# Nanobody variants against a KTSC domain-containing protein

The target was a KTSC domain-containing protein from Planococcaceae.

Target sequence: MKLEHIKEILQTVSFYNTVDITQTFSKEDTDHIIVKSVKNTGVLQMTFIQTGQVVFYQSIDQAAEAVEGNLNSSTLM

Starting nanobody, numbered sequentially along the chain: QVQLQESGGGLVQAGGSLRLSCAASGSTSSILDYGWYRQAPGKEREFVAAIFRYLPPLYADSVKGRFTISRDNAKNTVYLQMNSLKPEDTAVYYCAVRLRYRLGTLYWGQGTQVTVSS

A model of the two together, with the target as the first chain:
């Protein structure tokens, strides 16, 4: 998935922050990241499923790089 | 730049249906997403539904299961099918768009009145 596509999705989730949006990013039909907006703030809450880590991003660019890095990292297991 | 024309509003009895249309013209390639909003007298404008390129359609909780947003890309037109209408749905309904060059703001249509009688 291209970085520009990821950015557009995250911008949309952040913009529509008065309703509940949950977006899942997947790799090879396996869910890796769950993203939602903190209600009324536009802050992105990201849950990294493999580690259980939850991280908050105020920057769309930083959030998008984290998504891209996670989906493109470690194709070997 | 972009012009939005809403149509399809009117008077309908509770339990009835209406279909709103929003026809876009001008620089329509700049449109990222379409939304429907509504404003009842004395209240603030509230989100109703949105349709996107990369996400499933989004609905306010008050209209889920009753309203459906859809698009016809050949006509640059977005629709709001409103079923099981309630008096609480009475409002002016506005079409709005996010533009690629103006993120963080909405460009609004003129609105169409929907009145649901008991």

Every structure and binding outcome described here comes from computation, and none from experiment.

Variant 1. R53N+Y54R changed two neighbors in the nanobody's CDR2. Arg53 had formed a salt bridge with target Glu8, and Tyr54 had packed against His5, Glu8 and Ile9 of the same target helix. The pair was predicted to be tolerated, with no gain, so the starting design remained the running best. Asn53 found no stable partner and Arg54 rested only on Ile9, suggesting that the original contacts were dispensable in this setting.

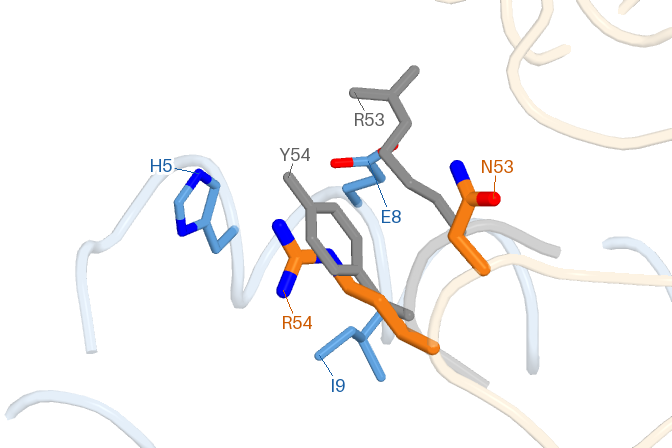
Y54R and R53N beside target His5, Glu8 and Ile9, with old side chains gray, new ones orange and target residues blue. The close-ups each come from a single predicted structure, whose polar contacts are dashed; the text counts only contacts that most of the models share.

Variant 2. R53S+Y54N put small polar residues in place of the same arginine and tyrosine, which had engaged target His5, Glu8 and Ile9. By the model, binding was about as likely as before, and the running best stood. Ser53 made no lasting contact, while Asn54 only grazed His5 and Ile9. The aromatic ring seemed to have contributed little.

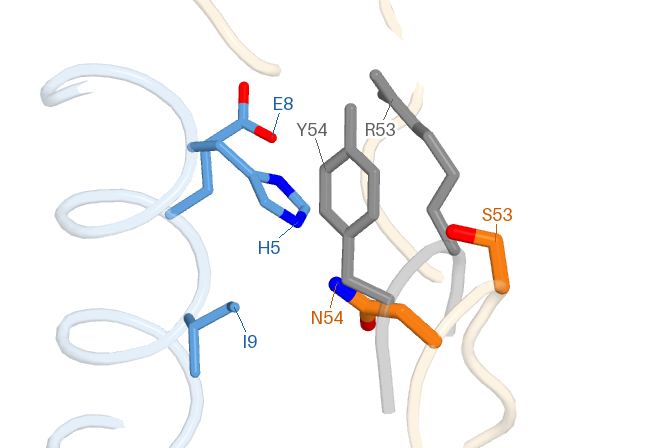
Y54N and R53S with target His5, Glu8 and Ile9.

Variant 3. R98Y+T105W brought aromatics into CDR3, where Arg98 had hydrogen-bonded to target Thr12 and lain against Phe15, and Thr105 had just brushed Phe15. This was predicted to be severely damaging and was discarded. The complex could no longer be placed with confidence, leaving no new contacts to interpret. Loss of the hydrogen bond or crowding by either ring could have been responsible.

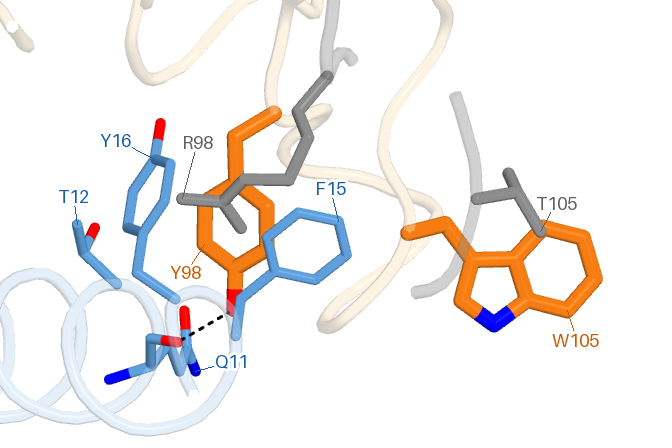
R98Y and T105W with target Gln11, Thr12, Phe15 and Tyr16.

Variant 4. Y54K+L55K replaced CDR2's Tyr54, which had covered target His5, Glu8 and Ile9, and Leu55, which had packed on Thr12 and Gln23. The predicted effect was neutral, and neither lysine was kept. Lys54 had no consistent contact and the Arg53 salt bridge disappeared, but Lys55 hydrogen-bonded to target Gln23, perhaps offsetting those losses.

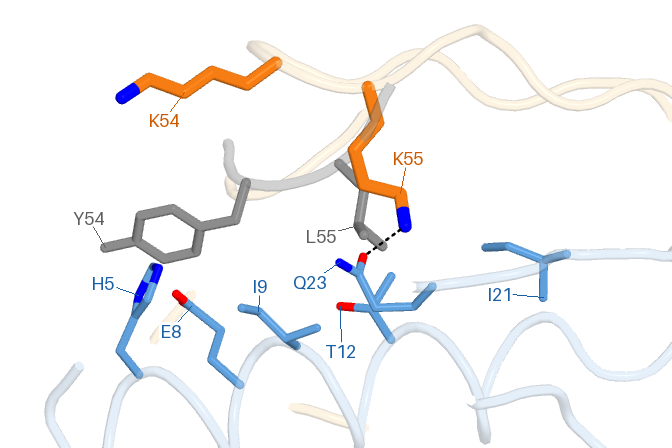
L55K and Y54K with target His5, Glu8, Ile9, Thr12, Ile21 and Gln23.

Variant 5. Y54L+T105V altered the tyrosine lying on target His5, Glu8 and Ile9, along with the CDR3 threonine at the edge of target Phe15. The variant was more likely to bind, by the model, and became the running best. Leu54 retained the tyrosine's partners, and Val105 still only skimmed Phe15. Leucine may have fitted the helix surface more neatly, or valine may have suited its surroundings better, but the two were not tested apart.

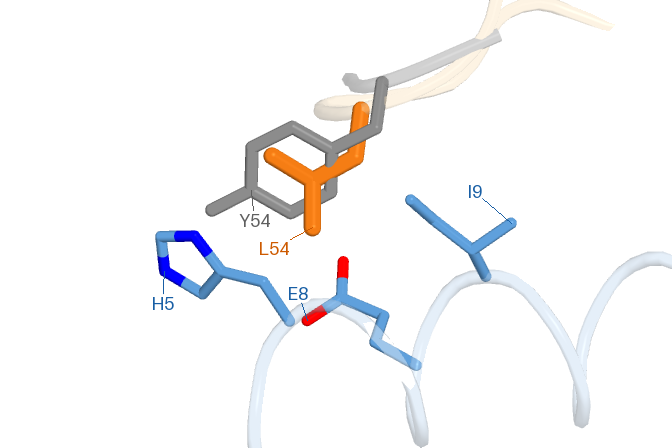
Y54L with target His5, Glu8 and Ile9.

Variant 6. R98I+L106M changed two CDR3 residues that had packed on target Phe15, with Arg98 also hydrogen-bonding to Thr12. The combination was predicted to be damaging, so variant 5 stayed the running best. No reliable binding arrangement emerged. Isoleucine lacks arginine's reach and cannot donate a side-chain hydrogen bond, a plausible cause, though the methionine may have contributed.

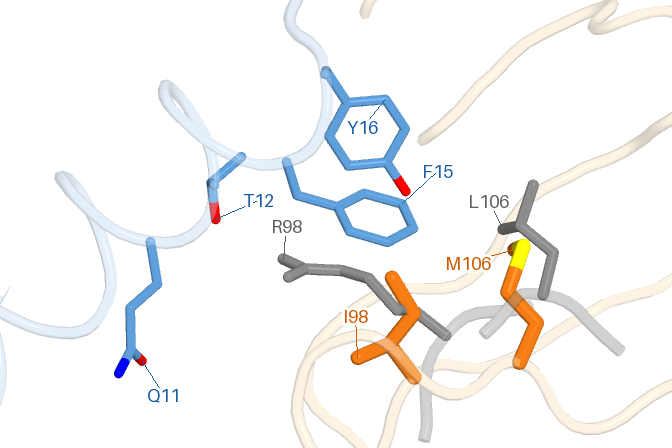
R98I and L106M with target Gln11, Thr12, Phe15 and Tyr16.

Variant 7. G104I added a side chain to a CDR3 glycine that had made only glancing contact with target Phe15. It was predicted to be tolerated without benefit and was not carried forward. Ile104 came no more firmly onto Phe15, and the binder's Leu55 lost its packing on target Ile9. The extra bulk apparently found nothing useful to fill.

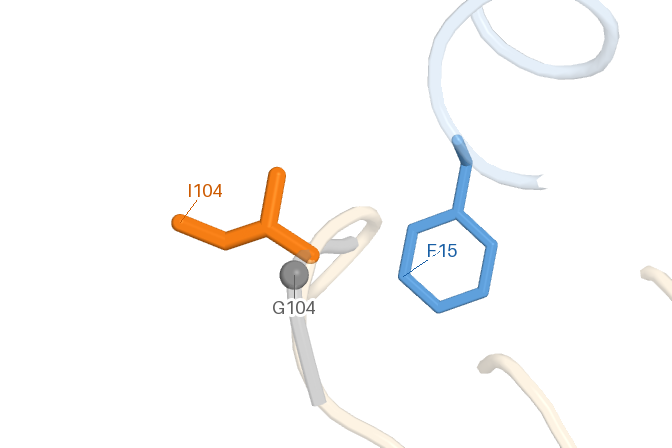
G104I with target Phe15.

Variant 8. L32I+L55I exchanged two leucines for their isomer. Leu32 in CDR1 had packed on target Glu8, and Leu55 in CDR2 on Ile9, Thr12 and Gln23. The exchange was predicted to be advantageous, giving a new running best. Ile32 had no persistent contact here, while Ile55 kept Ile9 and Gln23. The contacts did not explain the gain, though branching nearer the backbone might have steadied either loop.

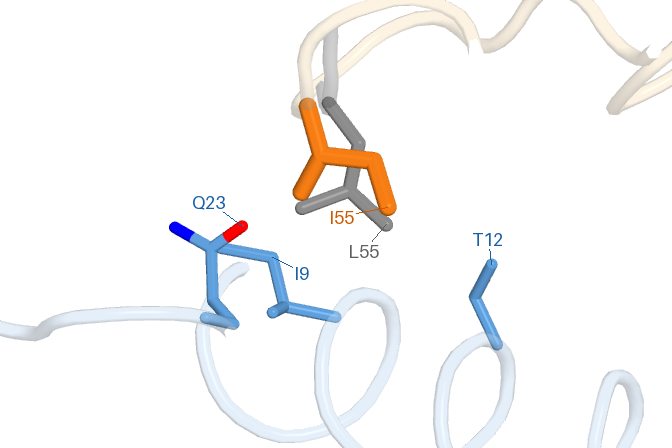
L55I with target Ile9, Thr12 and Gln23.

Variant 9. Y59F+R98L removed the hydroxyl from CDR2's Tyr59, which had lightly touched target Val19, and replaced the arginine that engaged target Thr12 and Phe15. By the model, this variant was less likely to bind, and it was dropped. Phe59 made no steady contact, and Leu98 kept Phe15 without the bond to Thr12. The binder's Asp33 switched its hydrogen bond from target Tyr16 to Thr12, while Ile32 and Arg53 packed on Glu8. Hydrophobic contact alone seemed insufficient at position 98, although Y59F could have shared the blame.

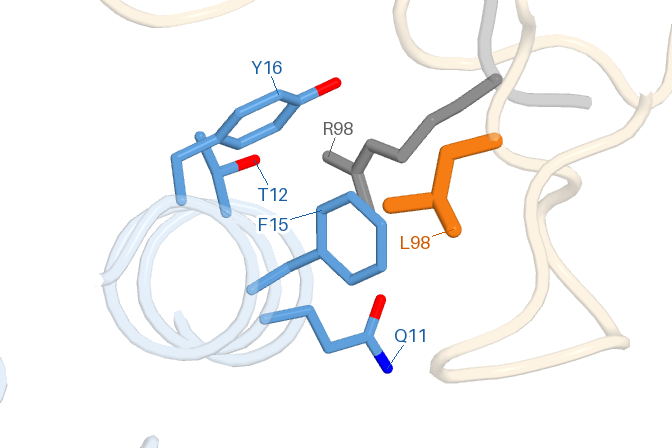
R98L with target Gln11, Thr12, Phe15 and Tyr16.

Variant 10. F52I alone replaced the CDR2 ring that had sat against target Thr12 and Tyr16. The mutation was predicted to be damaging, and variant 8 remained the running best. Ile52 reached the same residues, but the binder's Leu54 lost target His5 and Ile55 lost Gln23. The branched side chain may have shifted the rest of the loop unfavorably.

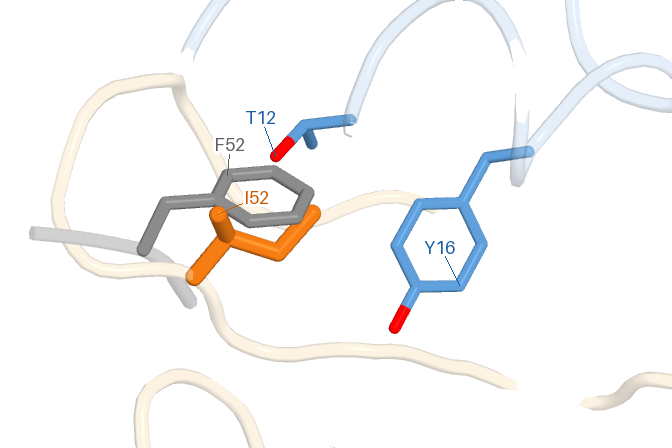
F52I with target Thr12 and Tyr16.

Variant 11. F52P put proline in place of that same phenylalanine on target Thr12 and Tyr16. Binding became more likely, by the model, and this variant took over as the running best. Pro52 packed only on Thr12, and the binder's Ile55 again lost target Gln23, so that loss was probably not what had hurt F52I. Since contacts shrank, the benefit may have come from proline holding CDR2 in a suitable shape.

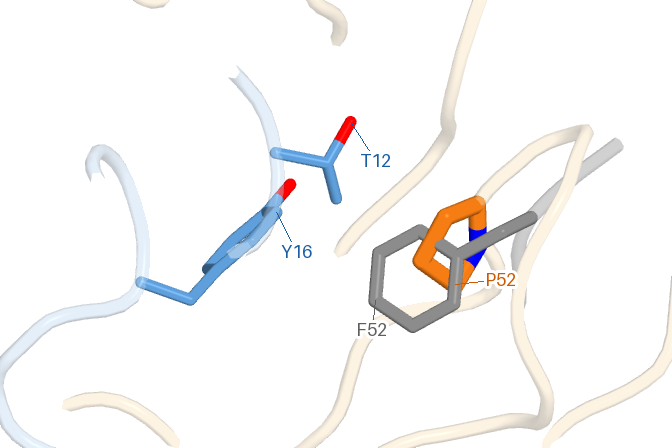
F52P with target Thr12 and Tyr16.

Variant 12. R53Y removed the CDR2 arginine that had been salt-bridged to target Glu8. The result was less likely to bind, by the model, and was set aside. Tyr53 scarcely met Glu8 and offered no complementary charge. Because variants 1 and 2 had lost this bridge without penalty, either it mattered more in the remodelled loop or the ring itself fitted poorly.

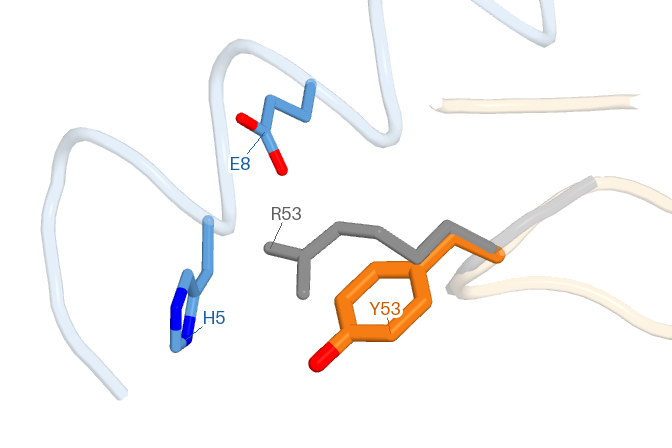
R53Y with target His5 and Glu8.

Variant 13. R53M+R98Y replaced both the CDR2 arginine paired with target Glu8 and the CDR3 arginine, which by now hydrogen-bonded to Gln11 and Thr12 while packing on Phe15. The predicted damage was large, and variant 11 stayed the running best. Met53 only brushed Glu8, Tyr98 held no stable contact, and a new salt bridge from the binder's Arg100 to Glu8 did not make up for them. Both variants containing Tyr98 had fared very badly, implicating that residue without isolating it.

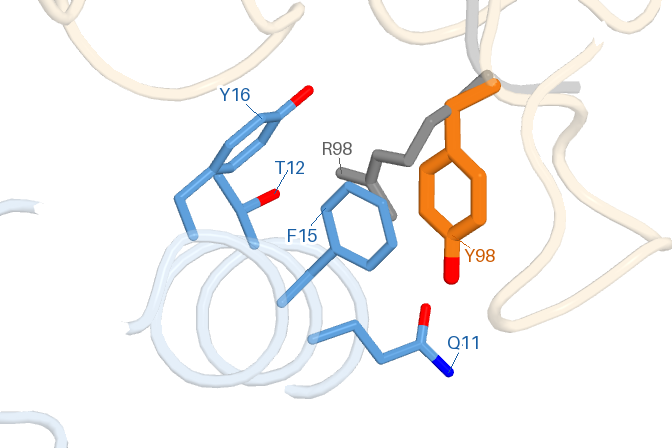
R98Y with target Gln11, Thr12, Phe15 and Tyr16.

Variant 14. A50G+L106A trimmed CDR2's Ala50, which had packed on target Tyr16, and CDR3's Leu106, which had packed on Phe15. Trimming was predicted to be damaging, and neither mutation was retained. Gly50 hardly touched Tyr16, Ala106 lost Phe15, and the binder's Leu103 came away from target Gln11. Elsewhere in CDR3, Val105 gained packing on Phe15, Arg98 packed on Thr12 and Arg100 paired with Glu8. These probably could not repay the thinner cover over the target's aromatic rings.

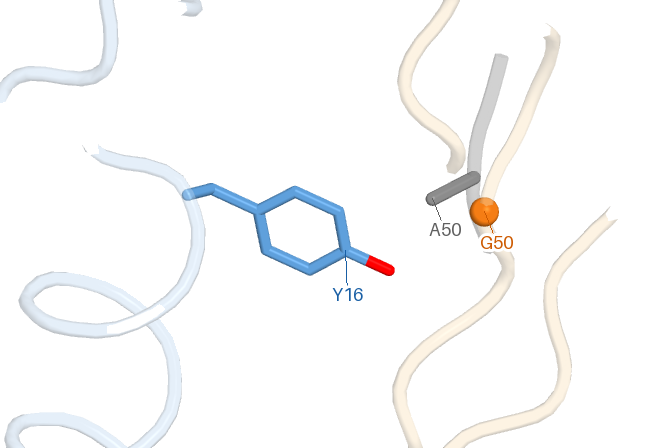
A50G with target Tyr16.

Variant 15. D33S+L103P changed Asp33 in CDR1, which had packed on and hydrogen-bonded to target Tyr16, and Leu103 in CDR3, which had packed on target Gln11 and bonded to it through the backbone. Together they were predicted to be advantageous and became the running best. Ser33 and Pro103 kept the packing but lost those hydrogen bonds, while the binder's Arg98 gained packing on Thr12 and Tyr16. The smaller, neutral serine may have let the arginine settle in, or proline may have stiffened CDR3.

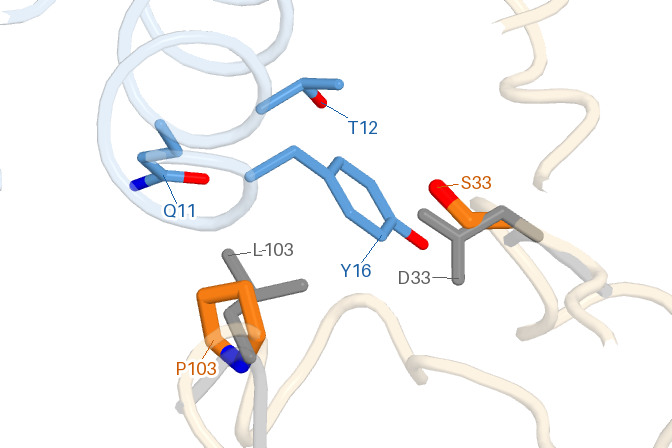
L103P and D33S with target Gln11, Thr12 and Tyr16.

Variant 16. R53K+I55F revisited CDR2, where Arg53 had packed and paired with target Glu8, and Ile55 had rested on Ile9, Thr12 and Ile21. By the model, the variant was less likely to bind, so the running best was unchanged. Lys53 barely reached Glu8 despite its charge. Phe55 added target Val13 to isoleucine's partners, and Ser33 gained a hydrogen bond and Pro52 packing with target Tyr16, but Arg98 lost its packing on Thr12. The lost salt bridge or displacement by the larger ring may have outweighed the additions.

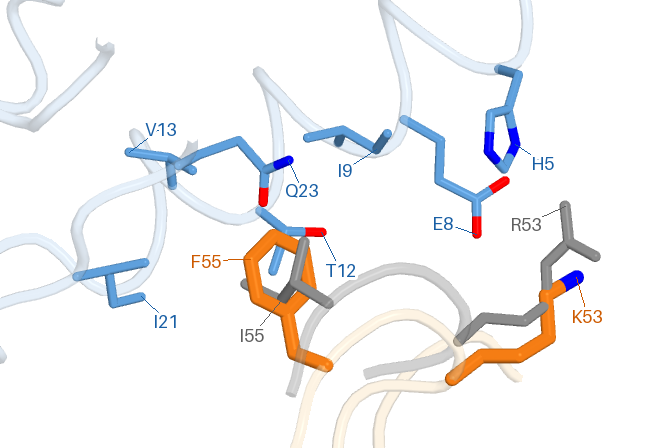
I55F and R53K with target His5, Glu8, Ile9, Thr12, Val13, Ile21 and Gln23.

The overall best was variant 15, carrying L32I+D33S+F52P+Y54L+L55I+L103P+T105V. It was far more likely to bind than the starting design, by the model, and its interface was confidently predicted.

Final sequence: QVQLQESGGGLVQAGGSLRLSCAASGSTSSIISYGWYRQAPGKEREFVAAIPRLIPPLYADSVKGRFTISRDNAKNTVYLQMNSLKPEDTAVYYCAVRLRYRPGVLYWGQGTQVTVSS

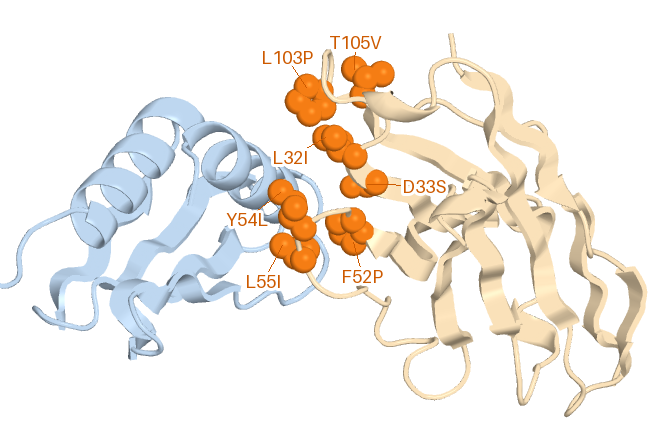
The whole final complex, with the target pale blue, the binder pale orange and side chains that differ from the start as orange spheres.

The predictions favored a binder that covered the target's helix from His5 to Phe15 and the loop just beyond it. Arg98 appeared central, hydrogen-bonding to target Thr12 and packing on Thr12, Phe15 and Tyr16. Every variant replacing it fared worse, although each carried a second mutation. Arg53 was the preferred partner for target Glu8 in the later designs, with Ile32 packing alongside.

Around these arginines, the model favored mostly nonpolar cover: the binder's Leu54 on target His5, Glu8 and Ile9, Ile55 on Ile9, Thr12 and Ile21, and Leu106 on Phe15. Target Tyr16 was surrounded by small Ser33 and Ala50 and the larger Leu58 and framework Phe47, which also reached Ile21 and Val19, respectively. Prolines suited binder positions 52 and 103, against target Thr12 and Gln11, though only Pro52 was shown to help by itself.

The predictions argued against aromatic or aliphatic replacements for Arg98, tyrosine at 53, isoleucine at 52, and shrinking Ala50 and Leu106 together. Extra contacts alone were a poor guide, since the favored changes often added none and may have acted through fit and loop shape.